A phenylalanine, flanked by a proline and a methionine, sits at the middle of a helical surface on the DH domain of FYVE, RhoGEF and PH domain-containing protein 3 from Pongo abelii. This hydrophobic patch and its charged rim are the target for a 69-residue minibinder. Every structure and outcome here reflects how a prediction model sees the interface, and none is measured.

Target sequence: KLLHIAQELLHTEETYVKRLHLLDQVFCTRLTDAGIPPEVIMGIFSNISSIHRFHGQFLLPELKTRITEEWDTNPRLGDILQKLAPFLKMYGEYVKNFDRAVGLVSTWTQRSPLFKDVVHSIQKQEVCGNLTLQHHMLEPVQRVPRYELLLKDYLKRLPQDAPDQKDAERSLELISTAANHSNAA

Starting binder sequence: SAMKLLKELFDIFIELHNLKRRGKDSPEIVEKIRKRFDEIAEKAEKIADDEDKEYLKEAREQFEELLNQ

Backbone model:
Amino acid sequence: KLLHIAQELLHTEETYVKRLHLLDQVFCTRLTDAGIPPEVIMGIFSNISSIHRFHGQFLLPELKTRITEEWDTNPRLGDILQKLAPFLKMYGEYVKNFDRAVGLVSTWTQRSPLFKDVVHSIQKQEVCGNLTLQHHMLEPVQRVPRYELLLKDYLKRLPQDAPDQKDAERSLELISTAANHSNAA
Amino acid sequence: SAMKLLKELFDIFIELHNLKRRGKDSPEIVEKIRKRFDEIAEKAEKIADDEDKEYLKEAREQFEELLNQ
Repeated sequence: KLLHIAQELLHTEETYVKRLHLLDQVFCTRLTDAGIPPEVIMGIFSNISSIHRFHGQFLLPELKTRITEEWDTNPRLGDILQKLAPFLKMYGEYVKNFDRAVGLVSTWTQRSPLFKDVVHSIQKQEVCGNLTLQHHMLEPVQRVPRYELLLKDYLKRLPQDAPDQKDAERSLELISTAANHSNAA
Repeated sequence: SAMKLLKELFDIFIELHNLKRRGKDSPEIVEKIRKRFDEIAEKAEKIADDEDKEYLKEAREQFEELLNQ
């Protein structure tokens, strides 16, 4: 039912924030502290810090409160997800930069033993799940389409006259546009 | 660029949201935050292309909604 879809959204958002933390607070921070030039750091990680902050400081806490504490009296997602709309521009920027970012990782892994050693050291940690930095960098590209799929399923189950109907429809429209841009990149 | 200014607007939105969530949004603080948002939004609107203007419009709408909570 609706609650199961909302719980899936919450659980996958919790996982996503952990993956953003890995990019922003582990890979980016360790490479910066090791002395990798700021222009390389910005080229690889782009606006990941802004993405991480929005999800960790706003979206996850809002979803958690709504779904675990307020759902019985306020079963709505559309109002919260609409707040993603202006932020989705950041995902477009991230996606447009993705090929450049992967290229920089490849180049610096080949040309800088320091860069290579830091990245490989982090990749050995259990939190990386035996996946490369490049794999983790793909997570934001894939997240927006996941929101679209969850919202489509949510709307199929939402009563036609539910208070959340208009807000959820607007959220889906905005997110679907952004998901198409992410896929096309 | 309009993108850098848009990032600043998101930081301001998150700041106000967190203050309201913690009950630390005194009228004095809210007014300072509103002025910072308006200043940056006006700058962004002057240099934005049509696509960025749509994102800025939505950002302003969400900020105004937050102010009224």

The binder meets the target with its first and third helices. Each round alters the best design so far, initially the starting sequence, and is judged against it.

Round 1 changes binder arginine 21 to histidine and glutamate 58 to alanine, and predicted binding is much weaker. Arg21, on the first helix, had touched target Pro61, formed a salt bridge with Glu62 and hydrogen-bonded to Thr65. Glu58, on the third, had paired with target Arg170. Neither replacement is suited to such charge pairing, but the variant cannot be placed reliably and the two effects cannot be separated.

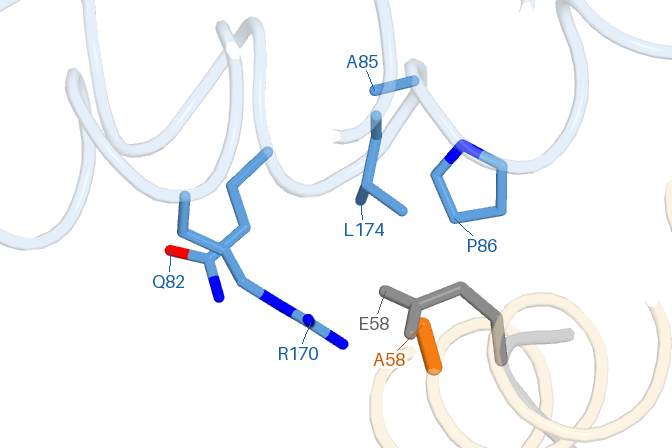
Glutamate 58 to alanine, with the old side chain gray, the new one orange, and target residues including Pro86 and Arg170 blue. The close-ups each come from a single predicted structure, whose polar contacts are dashed; some don't hold up in repeat predictions, and the text doesn't count them.

Round 2 changes isoleucine 14 to glutamine, which underperforms in silico. Ile14, midway along the first helix, rests against target Arg53 and Phe54. No dependable pose emerges for the variant, though a polar amide is plausibly a poorer partner for the aromatic ring.

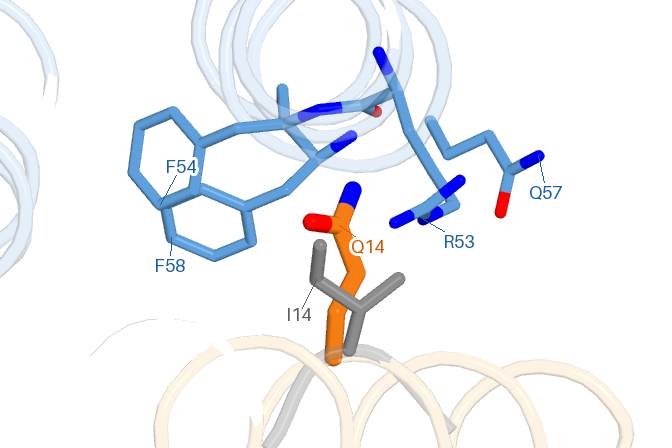
Isoleucine 14 to glutamine, overlaid on the earlier pose beside target Arg53, Phe54, Gln57 and Phe58.

Round 3 combines phenylalanine 10 to aspartate with tyrosine 55 to phenylalanine. The pair is predicted to be tolerated, with no real gain, and is not kept. Phe10 had covered target Pro86, Phe87 and Met90, whereas Asp10 reaches only Phe87, the central phenylalanine. Phe55 retains the tyrosine's contacts with target Pro86 and Lys89 and adds Leu88, while binder Arg21 loses Pro61. The ring at position 10 may be dispensable, unless the second substitution compensates for it.

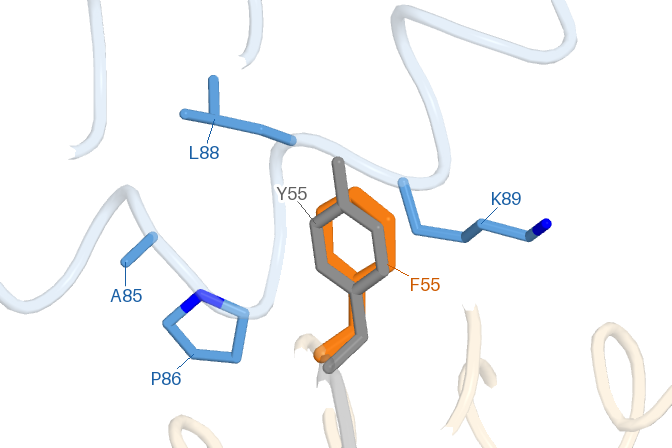
Tyrosine 55 to phenylalanine, with target Ala85, Pro86, Leu88 and Lys89.

In round 4, methionine 3 to arginine and aspartate 11 to arginine make the design far less likely to bind, by the model. Met3 had lain against target Lys89, Met90 and Glu93, and Asp11 had formed a salt bridge with Arg53. Both new arginines could face positive target residues, so repulsion is a reasonable guess, although the variant's placement is uncertain.

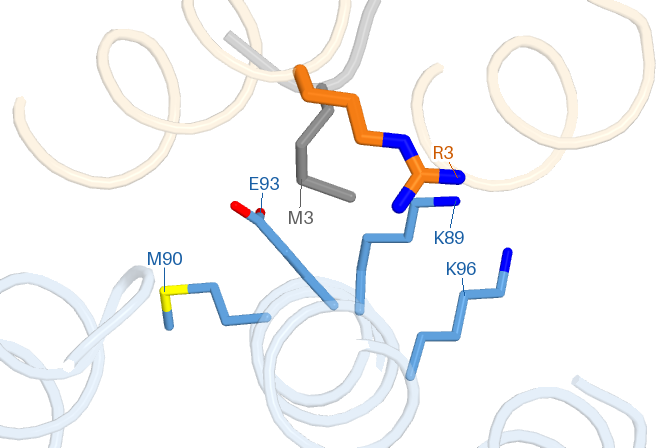
Methionine 3 to arginine, near target Lys89, Met90, Glu93 and Lys96.

Round 5 tries glutamate 58 to arginine, and the calculation disfavors it. Glu58 lies against target Ala85 and Pro86 while pairing with Arg170. Reversing its charge presumably costs that attraction with nothing in this design to offset it, but there is no trustworthy pose to check.

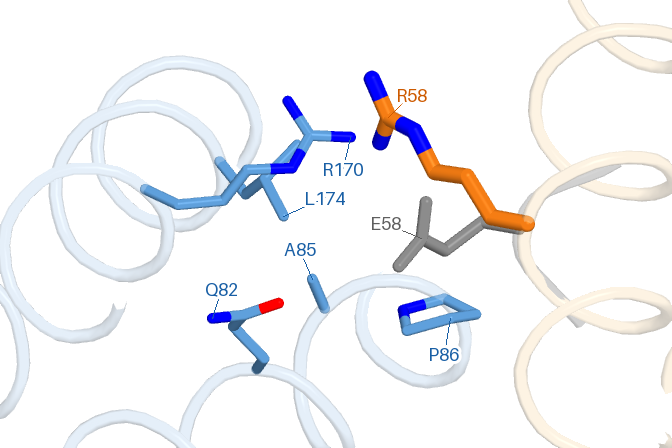
Glutamate 58 to arginine, near target Ala85, Pro86 and Arg170.

With isoleucine 14 to valine in round 6, predicted binding is weaker. Valine remains hydrophobic and branched but is a carbon shorter, and its contacts are unresolved. Together with the glutamine result, this suggests that target Arg53 and Phe54 call for both a nonpolar side chain and sufficient reach.

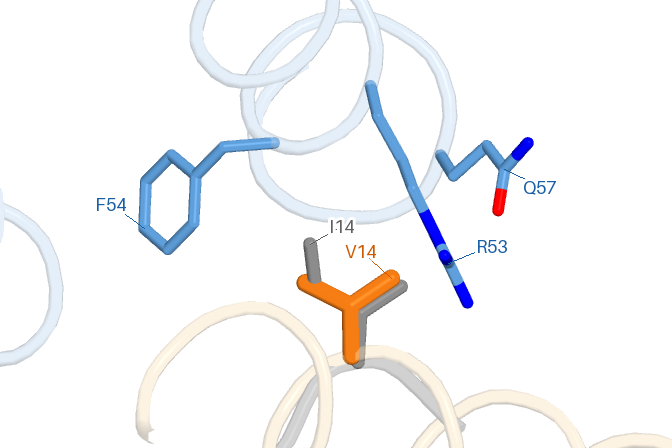
Isoleucine 14 to valine, beside target Arg53, Phe54 and Gln57.

Round 7 changes phenylalanine 10 to alanine, and predicted binding is much stronger. Ala10 gives up target Pro86 but still touches Phe87 and Met90. Its helical neighbors Leu6 and Phe13 now reach Phe87 too, and Ile14 gains target Gln57, although binder Gln62 loses Pro86. The bulky ring may have held the first helix off the surface, where a methyl group lets the surrounding side chains settle. This becomes the best design so far, and Ala10 is carried forward.

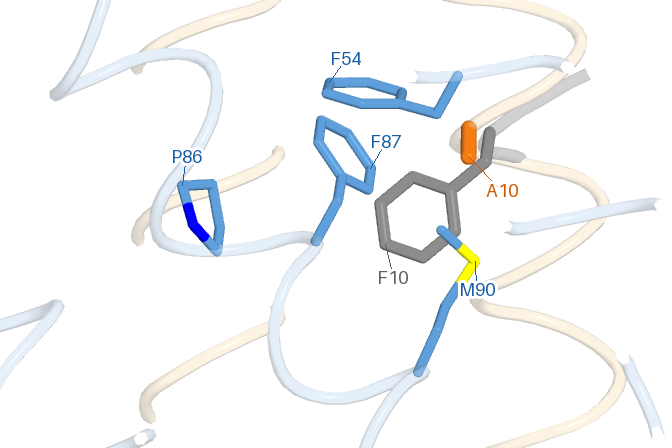
Phenylalanine 10 to alanine, among target Phe54, Pro86, Phe87 and Met90.

Round 8, aspartate 11 to serine, is predicted to be severely damaging. Asp11 pairs with target Arg53, and a short, neutral serine cannot reproduce that salt bridge. The model finds no convincing arrangement for the variant, consistent with the charge pair helping to locate the first helix.

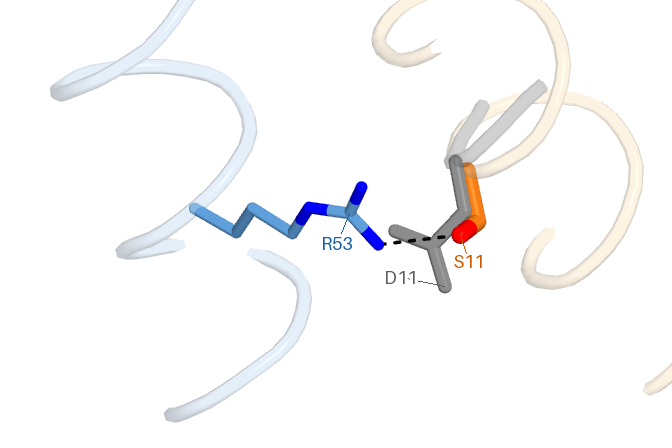
Aspartate 11 to serine, with target Arg53.

Round 9 pairs alanine 10 to leucine with glutamate 65 to lysine, and the design is less likely to bind, by the model. Leu10 adds target Pro86 to the alanine's contacts, and Lys65 hydrogen-bonds to Gln82 where the glutamate only grazed Lys83. Other contacts appear too, but binder Leu6 leaves target Phe87 and Met90, and Arg21 slips off Pro61. Renewed bulk at position 10 may disturb its neighbors, though the lysine could also contribute.

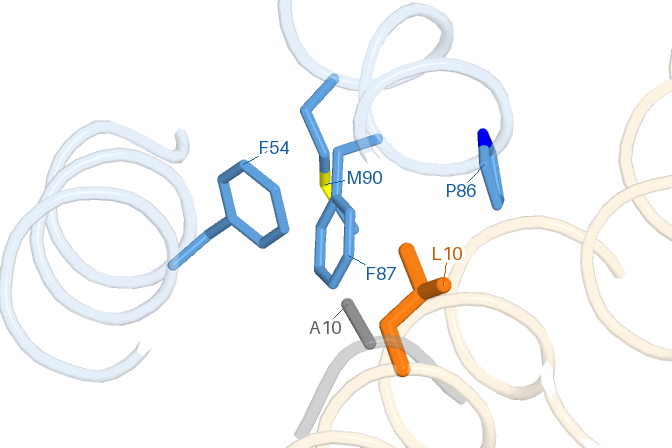
Alanine 10 to leucine, among target Phe54, Pro86, Phe87 and Met90.

In round 10, glutamate 58 to tryptophan is strongly disfavored by the calculation. In the best design so far, Glu58 touches target Pro86 and Leu174 and pairs with Arg170. The indole removes the charge and may be too large for this spot, although its position cannot be established.

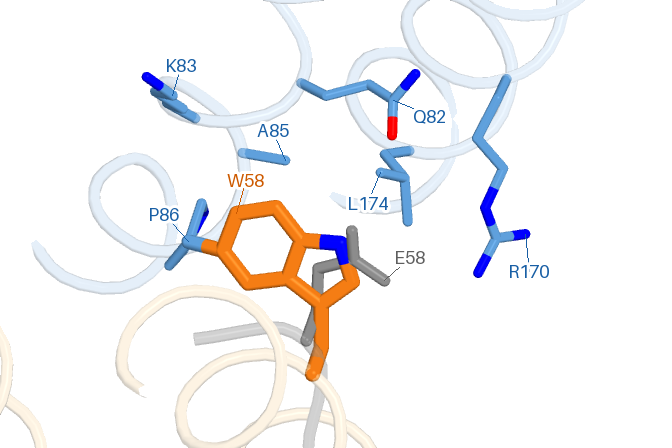
Glutamate 58 to tryptophan, near target Pro86, Arg170 and Leu174.

Round 11 brings together alanine 10 to leucine and asparagine 18 to glutamine, and predicted binding weakens. Leu10 extends to target Ser50 and Phe54 while keeping Phe87 and Met90. Gln18 hydrogen-bonds to the backbone of target Gln57, a residue the asparagine only brushed. However, binder Leu6 loses Met90 and Ala59 loses Phe87. Both leucine variants thus gain contacts at position 10 while shedding others nearby, which hints that a small residue fits better.

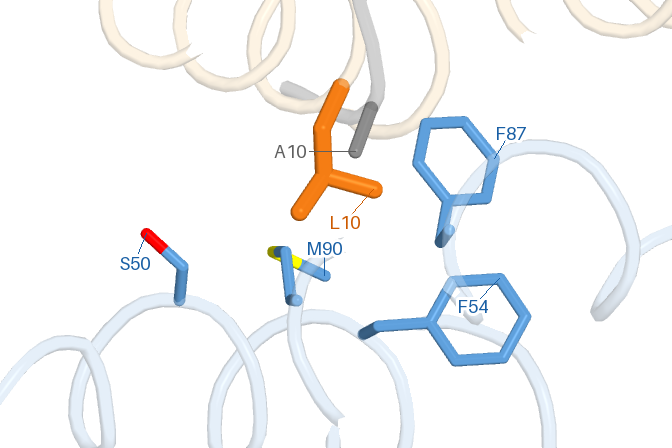
Alanine 10 to leucine, with target Ser50, Phe54, Phe87 and Met90.

Round 12 changes histidine 17 to isoleucine, which underperforms badly in silico. His17, on the first helix, lies against target Phe58 and hydrogen-bonds to Glu62. Isoleucine offers neither a flat ring nor a polar group, a likely explanation even though the variant has no settled pose.

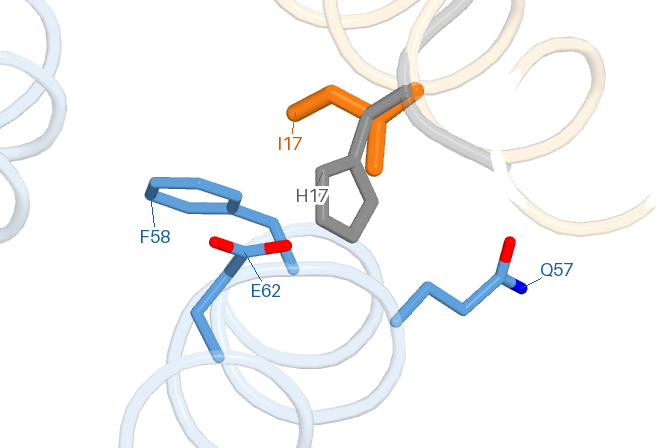
Histidine 17 to isoleucine, beside target Gln57, Phe58 and Glu62.

Alanine 59 to methionine and glutamate 65 to glutamine, in round 13, leave predicted binding much weaker. On the third helix, Met59 touches target Pro86 and Phe87 just as alanine did, and Gln65 makes no lasting contact. Binder Leu6 meanwhile loses Phe87, Lys89 and Met90. The longer methionine may wedge the surfaces apart, but it is not tested alone.

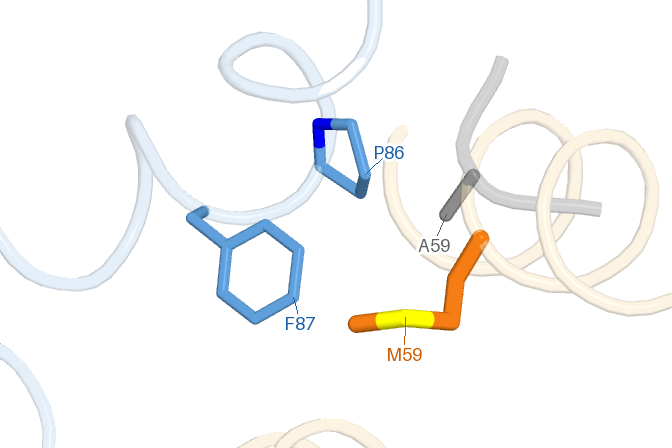
Alanine 59 to methionine, with target Pro86 and Phe87.

Round 14 combines arginine 34 to lysine with glutamate 58 to tryptophan, and the calculation heavily disfavors the pair. Arg34, on the second helix, has no consistent contact with the target, while the tryptophan again removes the partner of target Arg170. The complex is poorly defined, and round 10 suggests that tryptophan alone could account for the decline.

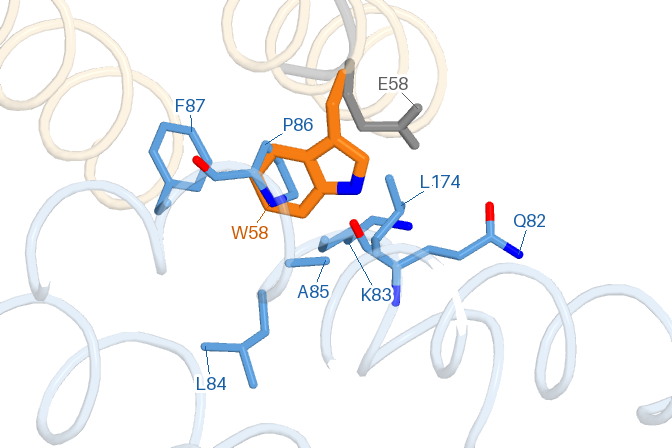
Glutamate 58 to tryptophan, overlaid on the earlier pose near target Gln82, Pro86, Phe87 and Leu174.

After aspartate 11 to tyrosine in round 15, the design is far less likely to bind, by the model. An aromatic ring can stack against arginine, but no reliable pose shows that happening with target Arg53. Small and large neutral replacements have now both fared poorly, pointing to the missing negative charge.

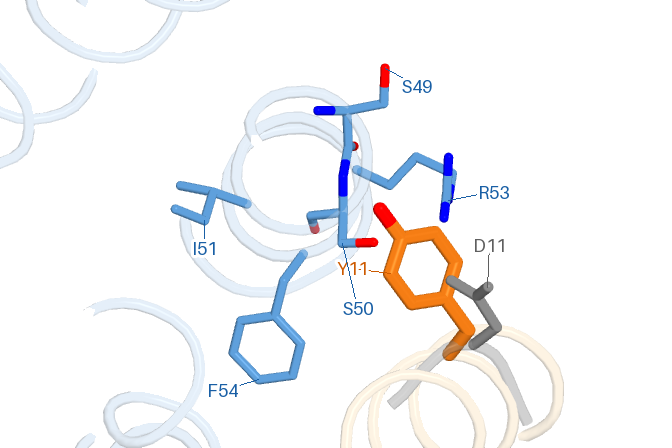
Aspartate 11 to tyrosine, overlaid on the earlier pose beside target Ser50, Arg53 and Phe54.

Round 16 changes glutamate 51 to aspartate, and predicted binding is essentially unchanged. Glu51, early in the third helix, pairs with target Lys89 and hydrogen-bonds to His181, whereas the shorter Asp51 only skims His181. These contacts seem expendable, perhaps because binder Asp52 also pairs with Lys89. The substitution is not kept.

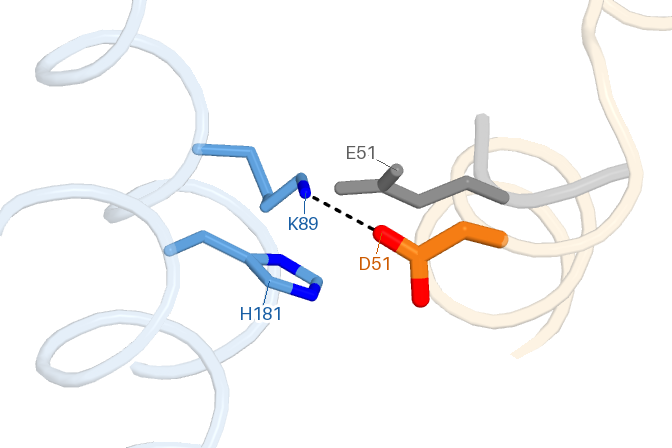
Glutamate 51 to aspartate, with target Lys89 and His181.

Round 17 joins alanine 10 to aspartate with aspartate 11 to tryptophan, a combination predicted to be highly damaging. It puts a charge where Ala10 met target Phe87 and Met90 and removes the acid facing Arg53. The new contacts are uncertain. Since Asp10 was tolerated in round 3, albeit in another setting, the loss of Asp11 is the stronger suspect.

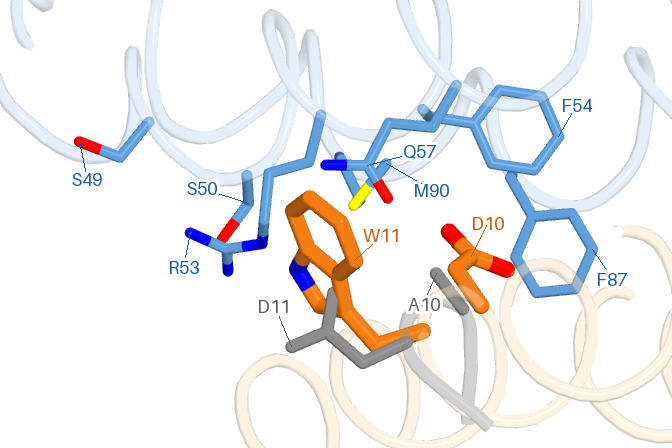
Alanine 10 to aspartate and aspartate 11 to tryptophan, overlaid on the earlier pose near target Arg53, Phe54, Phe87 and Met90.

Round 18 combines asparagine 18 to glutamine with glutamate 58 to arginine, and it outperforms the best design so far in silico. The longer Gln18 again hydrogen-bonds to the backbone of target Gln57. Arg58 stays against Pro86 but loses Leu174 and replaces the salt bridge with a like charge near Arg170. Elsewhere, binder Tyr55 gains packing and a hydrogen bond with target His181, while Leu6 loses Met90. The new hydrogen bonds may outweigh the repulsion, but the contacts do not fully explain the result. Arg58 alone was disfavored while Phe10 was present, and Gln18 is never tested alone, so neither can take the credit. Both are kept.

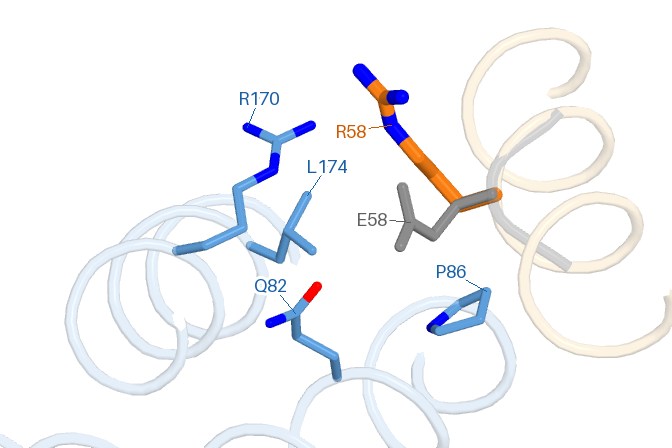
Glutamate 58 to arginine, with target Gln82, Pro86, Arg170 and Leu174.

The best design overall carries phenylalanine 10 to alanine, asparagine 18 to glutamine and glutamate 58 to arginine. Its interface is modelled with confidence, and its predicted binding is much stronger than that of the starting design.

Final binder sequence: SAMKLLKELADIFIELHQLKRRGKDSPEIVEKIRKRFDEIAEKAEKIADDEDKEYLKRAREQFEELLNQ

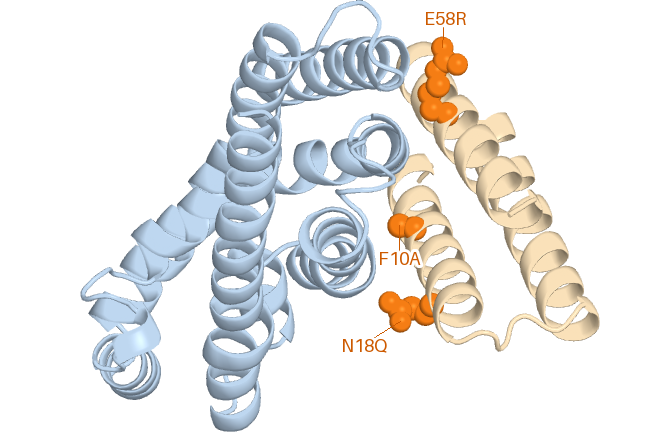
The final complex, with the target pale blue, the binder pale orange and the side chains that differ from the start as orange spheres.

The predictions favor a binder that fits closely around target Pro86, Phe87 and Met90. Alanine is the best residue tried at binder position 10, apparently because it lets Leu6 and Phe13 reach Phe87, while Tyr55 and a small Ala59 cover the patch from the third helix. Along the first helix, they favor aspartate at 11 facing target Arg53, isoleucine at 14 against Phe54, and histidine at 17 beside Phe58 and Glu62. Gln18 and Arg21 extend this polar edge, though the evidence for each comes only from paired substitutions.

The changes to avoid, by the same predictions, are removing the charge at 11, shortening position 14 or making it polar, putting an aliphatic residue at 17 and, less certainly, adding bulk at 10 or 59. Position 51 accepts a shorter acid. Position 58 depends on its setting: glutamate complements target Arg170, tryptophan is strongly disfavored, and arginine is favored only in the design that also has Ala10 and Gln18.